# Reshaping a nanobody interface with a gp18 domain protein

The starting design was a nanobody (VHH) that rested all three of its CDR loops on the target, a cyanophage baseplate Pam3 plug gp18 domain-containing protein from Peptoniphilus. Every structure and binding effect described here was computed, not measured.

Target sequence: MKFINIDKNQIPYEFEIVLDNSTFQFELNYNSVGDFFTVSLKKDHVKIIDNYKVVYNVELFENLKHLGVPKVVIKPFDTTGTANKADYENMNEDVFLYVLDT

Starting nanobody: QVQLVETGGGLVQAGGSLRLSCAASGNGFQILAMGWYRQAPGKQRELVAAIIGRGTIRYADSVQGRFTISRDNAKNAVYLQMNSLTPEDTAVYFCNAIVSGYGPLVEEIEYWGQGTQVTVSS

Co-folded model of the target and the binder:
Amino acid sequence: MKFINIDKNQIPYEFEIVLDNSTFQFELNYNSVGDFFTVSLKKDHVKIIDNYKVVYNVELFENLKHLGVPKVVIKPFDTTGTANKADYENMNEDVFLYVLDT
Amino acid sequence: QVQLVETGGGLVQAGGSLRLSCAASGNGFQILAMGWYRQAPGKQRELVAAIIGRGTIRYADSVQGRFTISRDNAKNAVYLQMNSLTPEDTAVYFCNAIVSGYGPLVEEIEYWGQGTQVTVSS
Repeated sequence: MKFINIDKNQIPYEFEIVLDNSTFQFELNYNSVGDFFTVSLKKDHVKIIDNYKVVYNVELFENLKHLGVPKVVIKPFDTTGTANKADYENMNEDVFLYVLDT
Repeated sequence: QVQLVETGGGLVQAGGSLRLSCAASGNGFQILAMGWYRQAPGKQRELVAAIIGRGTIRYADSVQGRFTISRDNAKNAVYLQMNSLTPEDTAVYFCNAIVSGYGPLVEEIEYWGQGTQVTVSS
């Protein structure tokens, strides 16, 4: 199973992934007040999504599919079922941003 | 690539103890989970114990309270202390690891050791 690897010590940062033969730029941010991560998305260097909240077991961009997002499922969850939230402590330790085939 | 090497198997009398060790060798990977499975003759391979993520531990019901799993993150190693052994614990014990590479998009890859024989005599 594939996942988007997060380096919590570099946040905020941007990186590039090729999905569905298209280049996407992901920018990761962290909100220390609410204890959650956000993702901003560019397609071919044009920003299309700004600071989308990463929510445990909720597909990223689910309500924004019309905006040219990658045609894959990106979802933060813990395969053991132990976690119930995506927070700073558990992100990229127990909870991973899995990229699932549709 | 990743290689898993098990040590510490052998012959022991019922009621005895053994300690299994497994080290993951190679470079360019991070460990997501490590654990032990076993396979007795004519049976399916079954989970014995695993350490996952930040340290969530799982045991098979049949070994709970008798076996203790631990790890050494600096050595990429996992250990299984087996106490109060019975003949039903006789099996080949396999080290298992789930790993990933580095980079922005990575894949979980499962690796298996070659196994170490544990034989418990009555």

Residues are numbered sequentially along each chain, without an antibody numbering scheme.

CDR3 lay along the target's N-terminal strand, with binder P104, V106 and E108 pairing backbone to backbone with target N5, F3 and M1, respectively. Binder S100 and the CDR1 residue L32 also leaned on target F3, while binder L105 met target I17. CDR2 covered a more polar surface, where its R54 formed salt bridges with target E89 and D94, and its I52 and R58 lay against target T80.

Each mutant was made from, and compared with, the best design so far, called the parent sequence.

## The F3 patch and the target's acidic loops

S100M/E108V probably left the binder holding the target far less tightly, according to the prediction. Both original residues had touched target F3, and binder E108 had also hydrogen-bonded to target Y98. The mutant could not be placed reliably, so crowding by methionine and loss of the glutamate's bond were only possible explanations.

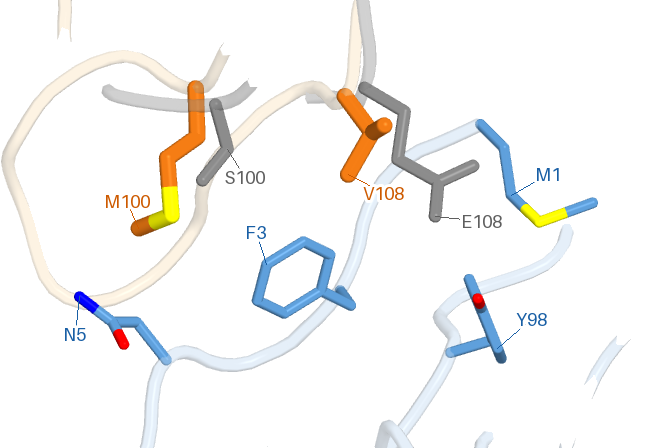
S100M/E108V beside target M1, F3, N5 and Y98, with old side chains in gray, new ones in orange and target residues in blue. In every panel, a dashed line is a polar contact in that particular model; some don't hold up in repeat predictions, and the text doesn't count them.

R58T/L105D was predicted to be strongly unfavorable for binding. Binder R58 had bonded to the backbone of target T80, and binder L105 had rested on target I17. No dependable structure emerged. Putting a carboxylate against an isoleucine was a plausible cost, although neither swap was tested alone.

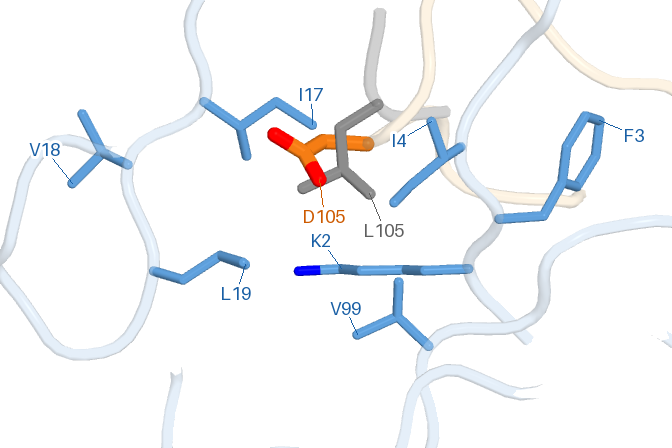
L105D, with the mutant laid onto the parent's pose, near target K2, F3, I4, I17, L19 and V99.

As I read the prediction, T56R/R58K was a non-event for binding. Binder T56 had only grazed target T82, whereas arginine formed salt bridges with target D78 and D94 and a hydrogen bond to target T80. However, binder positions 52 and 58 let go of that threonine, and binder R54 lost part of its hold on target D94. Gains and losses seemed to cancel, and the parent sequence was kept.

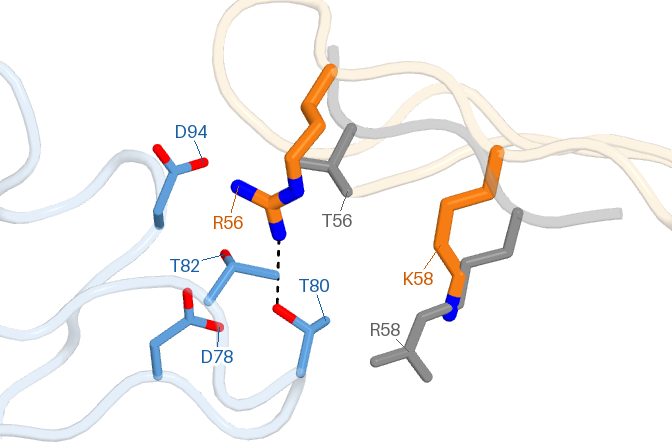
T56R/R58K with target D78, T80, T82 and D94.

With L32N/R54K, the binder's predicted affinity fell sharply. Binder L32 had nestled against target F3 and F96, while binder R54 had engaged target E89, E93 and D94. The mutant had no trustworthy placement. Asparagine is a poor substitute for leucine among aromatic rings, and lysine offers less hydrogen bonding than arginine, so either swap could have contributed.

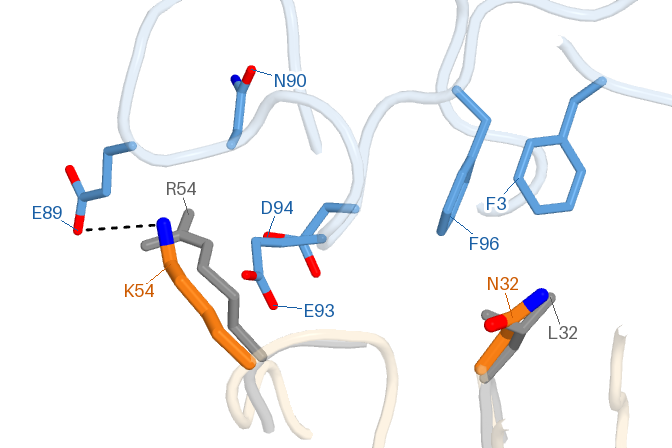
L32N/R54K among target F3, E89, N90, E93, D94 and F96.

## The CDR3 strand and the rim of the site

For the I31V/V106A mutant, predicted affinity rose relative to the parent sequence. Binder position 31 made no lasting contact before or after. Binder A106 kept the backbone bond and packing with target F3 but no longer pressed on target N5. Nearby, binder G101 gained a backbone hydrogen bond to that asparagine, and binder L105 reached target L19 and V99. The smaller side chain may have let CDR3 settle, though its effect was not isolated. Both swaps were carried forward.

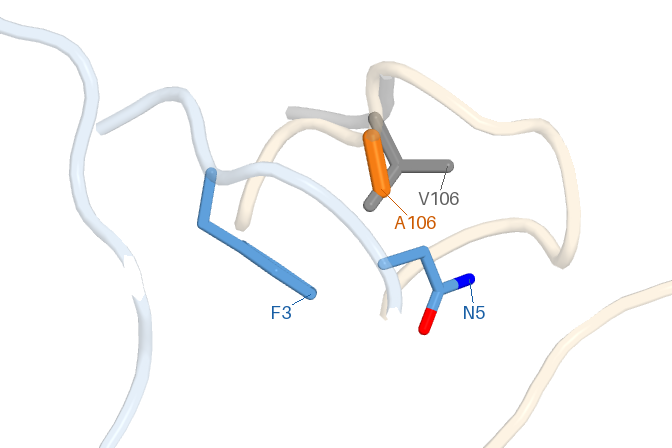
V106A next to target F3 and N5.

A106P was predicted to leave the binder gripping the target less tightly. Proline preserved the backbone bond with target F3 and pressed on target N5, as valine had. Binder Q30 and G101 lost the hydrogen bonds they made to that asparagine in the parent sequence, and extra packing by binder L105 did not compensate. This suggested that bulk at position 106 interfered with polar contacts nearby.

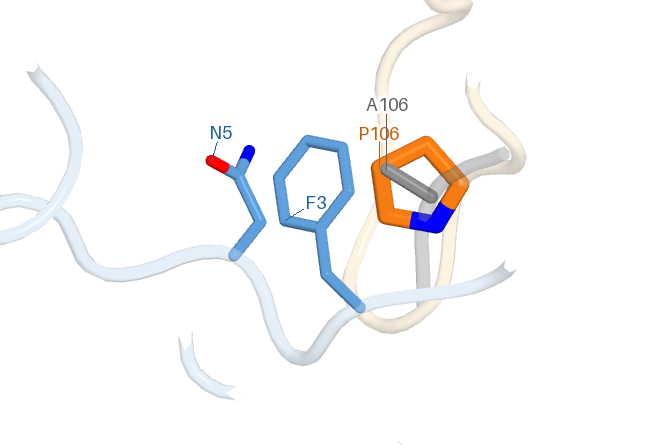
A106P next to target F3 and N5.

G55N came out as favorable for computed binding and joined the parent sequence. Glycine had made no steady contact, and asparagine merely brushed target D94. Its neighbor, binder T56, gained packing on target T80 and a hydrogen bond to target T82. The benefit was therefore probably indirect, arising from how CDR2 was positioned.

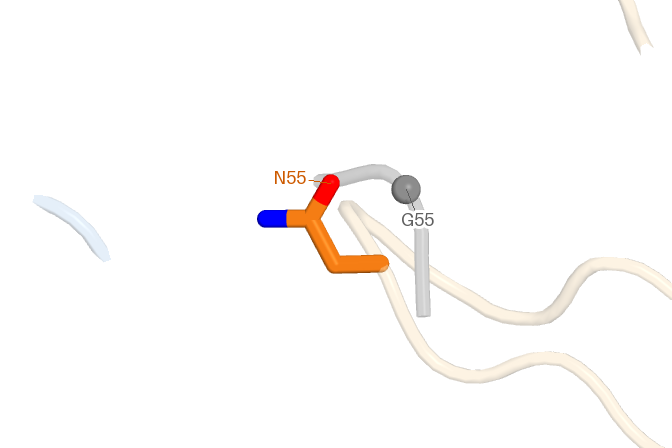
G55N, with no target residue close enough to be drawn.

To my eye, Q30H made no real difference to predicted binding. Binder Q30 gave up its hydrogen bond to target N5, and histidine only skimmed target N92. That bond appeared dispensable by itself, and the swap was not kept.

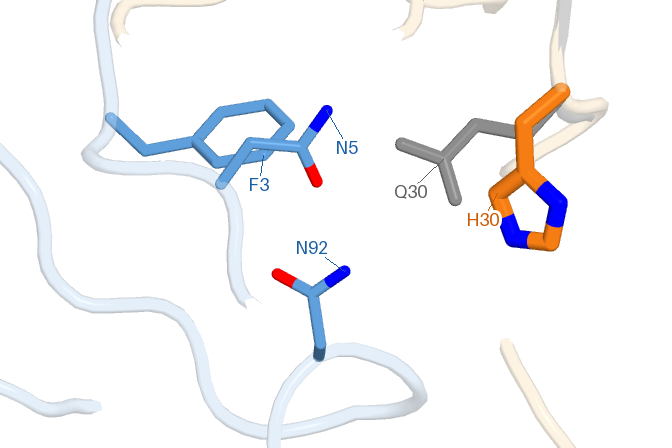
Q30H with target F3, N5 and N92.

When G53L/P104A modified the binder, its computed affinity dropped steeply. Binder A104 retained proline's contacts with target N5 and F15. Binder L53 lay against target E93, which glycine had scarcely reached, but binder R54 lost its backbone bond to target D94, and binder T56 came away from target T80 and T82. Leucine may have displaced CDR2, or alanine may have made CDR3 more flexible.

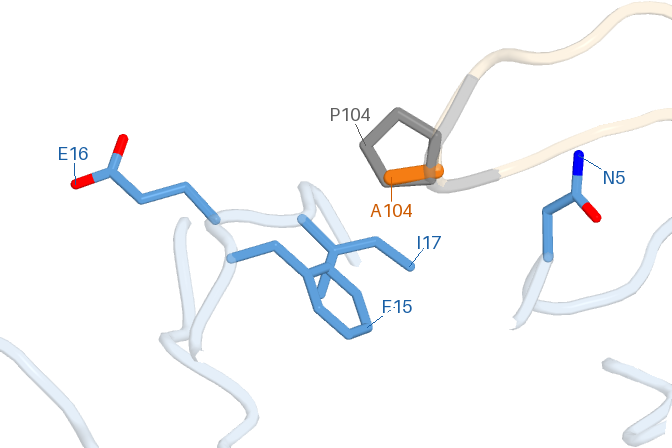
P104A beside target N5, F15, E16 and I17.

For the P104W/A106D mutant, expected affinity fell far below that of the parent sequence. Tryptophan extended proline's contact with target F15 to target Y13 and I17, but binder L105 lost its place on that isoleucine. Binder D106 kept the backbone bond to target F3 while losing the packing. Since the backbone pairing survived, the cost seemed to lie in the side chains, perhaps a displaced leucine or a charge beside an aromatic ring.

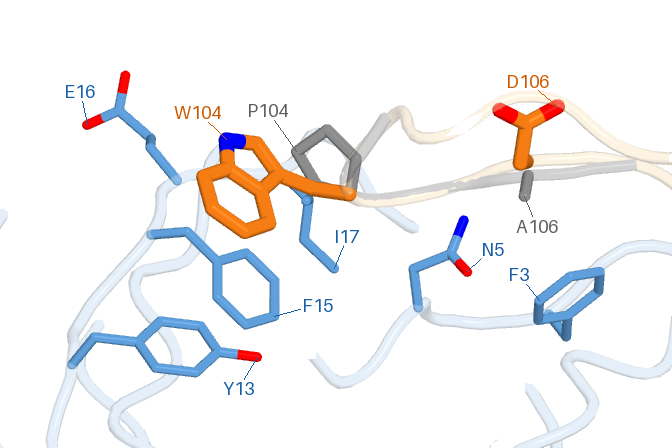
P104W/A106D among target F3, N5, Y13, F15 and I17.

## The aromatic cluster and the surface around T80 and D94

In the model, L32F probably left the binder less tightly attached. Phenylalanine touched target F3 and F96 just as leucine had, so the contacts did not explain the decline. A rigid ring may simply have fitted this space less well.

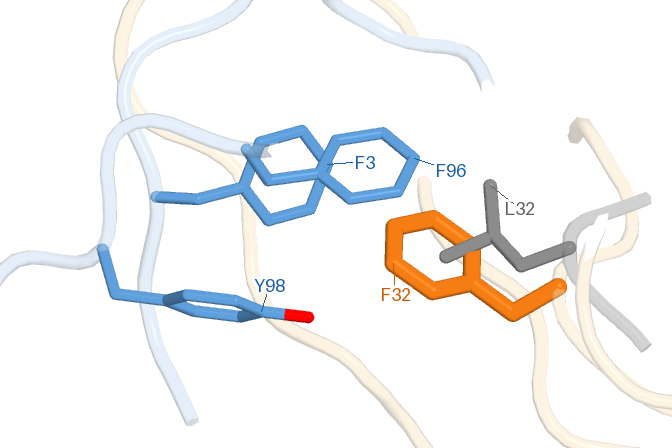
L32F against target F3, F96 and Y98.

T56R/G101S was highly unfavorable for predicted binding. Arginine again formed salt bridges with target D78 and D94, and again binder I52 and R54 lost packing. Binder S101 lacked glycine's backbone bond to target N5, and the bond from binder Q30 went too. Because T56R had been tolerated alongside R58K, suspicion fell on replacing the glycine, which can adopt unusual backbone angles. The parent sequence had changed in between, however, so the comparison was imperfect.

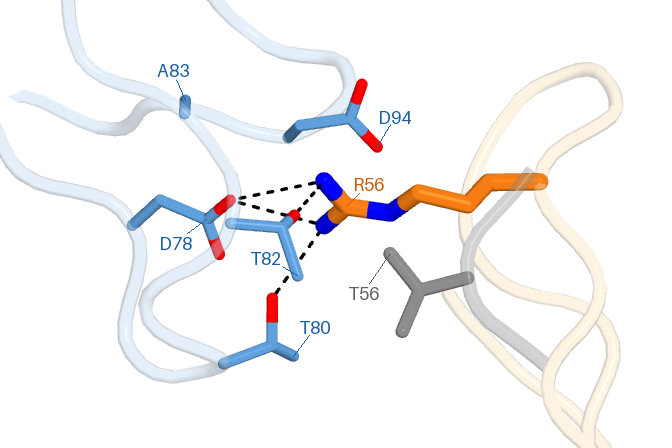
T56R with target D78, T80, T82, A83 and D94.

I read I52S/A106D as a loss for modelled binding. Binder I52 had rested on target T80, whereas serine only grazed target D94. Binder T56 traded its packing on target T80 for a bond to target D94, on which binder R54 loosened its hold. Aspartate at binder position 106 again failed to pack against target F3. Each swap removed a nonpolar contact, and either might have mattered.

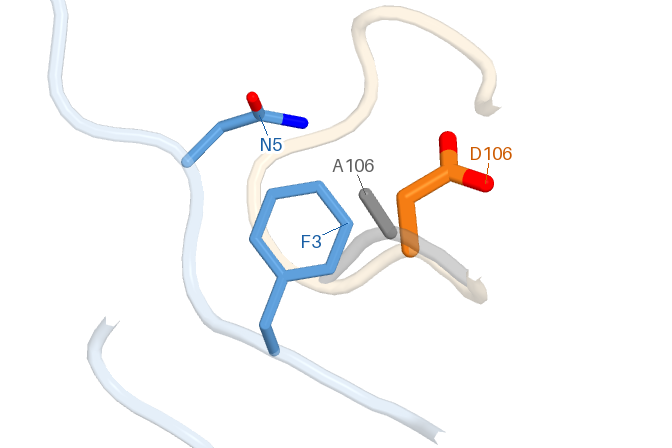
A106D next to target F3 and N5.

Through G53K/R54K, the binder's predicted affinity declined. Unlike glycine, binder K53 was well connected, with a salt bridge to target D78, hydrogen bonds to target T79, D94 and Y98, and packing that included target F96. Yet binder K54 hardly reached the target, giving up arginine's salt bridges with target E89 and D94, and binder Q30 and T56 lost hydrogen bonds. The new network apparently could not replace the old one.

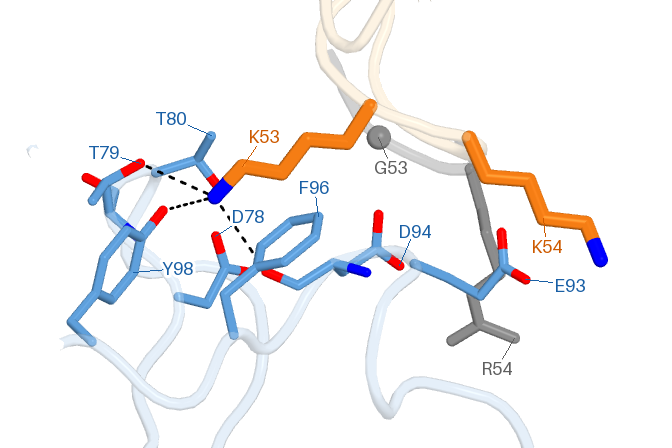
G53K/R54K among target D78, T79, E93, D94, F96 and Y98.

For the T56L/E108F mutant, computed affinity was lower than for the parent sequence. Leucine stayed on target T80 but could not hydrogen-bond to target T82. Phenylalanine lay among target F3, F96 and Y98, without glutamate's bonds to target M1 and Y98. Binder L32, I52 and R58 also lost contacts. Added hydrophobic surface seemed a poor exchange for well-placed polar groups.

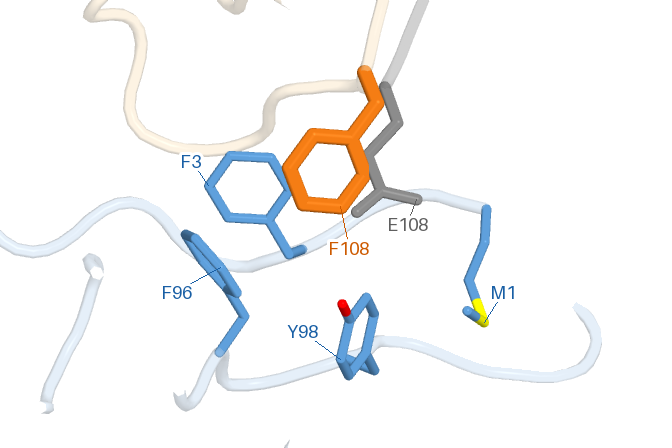
E108F with target M1, F3, F96 and Y98.

L32P/S100E was expected to leave the binder holding on much more weakly. Binder L32 and S100 had both lain against target F3, and the mutant's position could not be established. Proline might have distorted CDR1, while glutamate would have brought a charge to the aromatic patch.

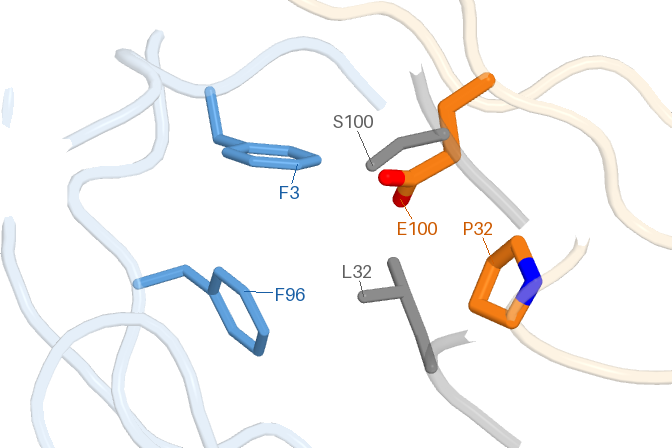
L32P/S100E near target F3 and F96.

T56H had no appreciable effect on predicted binding. Histidine reproduced threonine's packing on target T80 and its hydrogen bond to target T82, although binder R58 lost its bond to the target backbone. A different polar side chain could apparently do the same job, and threonine stayed in the parent sequence.

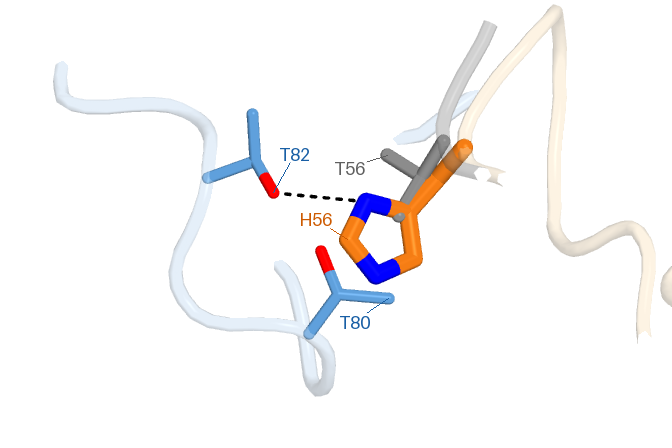
T56H beside target T80 and T82.

## The target's N92 to D94 loop and the outer contacts

The way I saw it, Q30R/G53N was a gain for predicted binding. Binder R30 exchanged glutamine's bond to target N5 for a salt bridge with target E93 and a hydrogen bond to the backbone of target N92. Binder N53 lay against target D94 and bonded to its backbone, where glycine had made only glancing contact. Binder E108 also gained packing on target M1. Both new side chains seemed suited to this acidic loop while leaving binder R54 in place. They were carried forward together, their separate shares unknown.

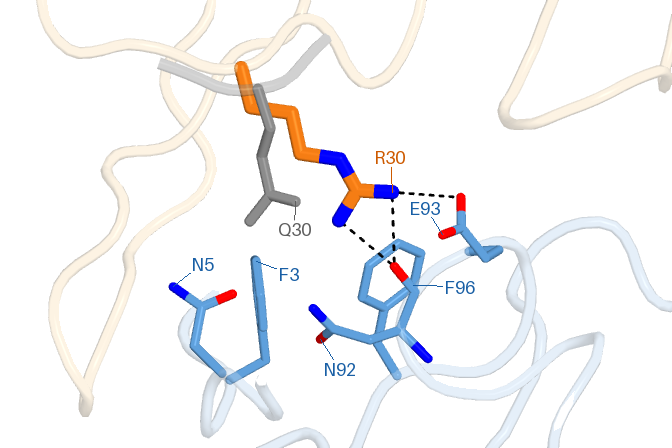
Q30R with target F3, N5, N92, E93 and F96.

For the R58V/P104Y mutant, modelled affinity stayed about level with the parent sequence, which was retained. Valine lost arginine's bond to the backbone of target T80, while tyrosine kept proline's backbone bond to target N5 and its contact with target F15. Neither original side chain looked essential. In hindsight, this pointed toward L105D as the main problem in R58T/L105D.

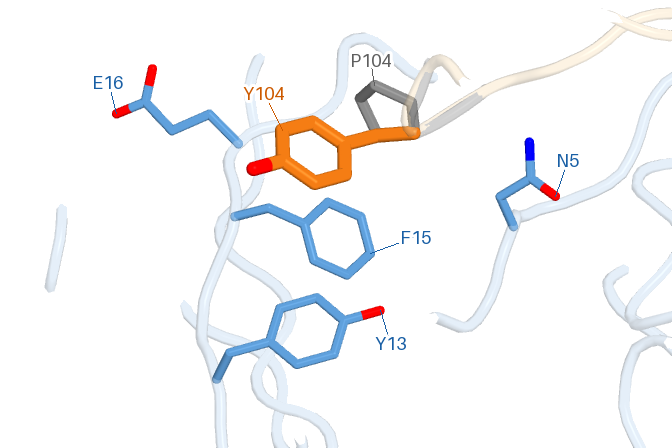
P104Y beside target N5, Y13, F15 and E16.

## The interface as a whole

The best design carried Q30R/I31V/G53N/G55N/V106A and was predicted to bind far better than the starting nanobody.

Final sequence: QVQLVETGGGLVQAGGSLRLSCAASGNGFRVLAMGWYRQAPGKQRELVAAIINRNTIRYADSVQGRFTISRDNAKNAVYLQMNSLTPEDTAVYFCNAIVSGYGPLAEEIEYWGQGTQVTVSS

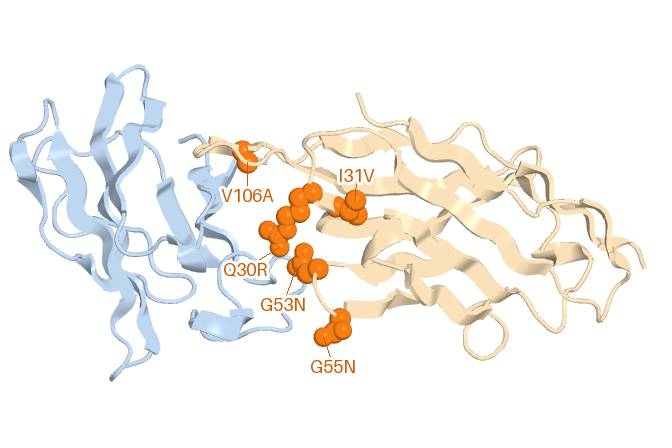
The whole final complex, with the target in pale blue, the binder in pale orange and side chains that differ from the start as orange spheres.

Along the target's N-terminal strand, the predictions favored backbone pairing from binder positions 104, 106 and 108, with a close fit around target F3. That meant leucine rather than phenylalanine at binder position 32, a small alanine at 106, and a glutamate at 108 able to bond to target Y98. The better designs also kept binder S100, G101 and the hydrophobic L105, although these were only ever changed alongside another residue.

At the target's acidic loop, the predictions favored hydrogen-bond donors on the binder: arginine at 30 and 54 and asparagine at 53, supported by asparagine at 55. Near target T80 and T82, they favored keeping binder I52 and a polar threonine or histidine at 56. Binder positions 58 and 104 were more forgiving, accepting valine and tyrosine together.

The predictions disfavored proline at binder position 106, and every mutant that put an acid at 100, 105 or 106 or replaced binder R54 with lysine. Extra salt bridges and larger hydrophobic groups brought no predicted gain when they displaced established contacts. The favored designs added contacts while preserving the CDR3 strand pairing, the packing on target F3 and the salt bridges of binder R54.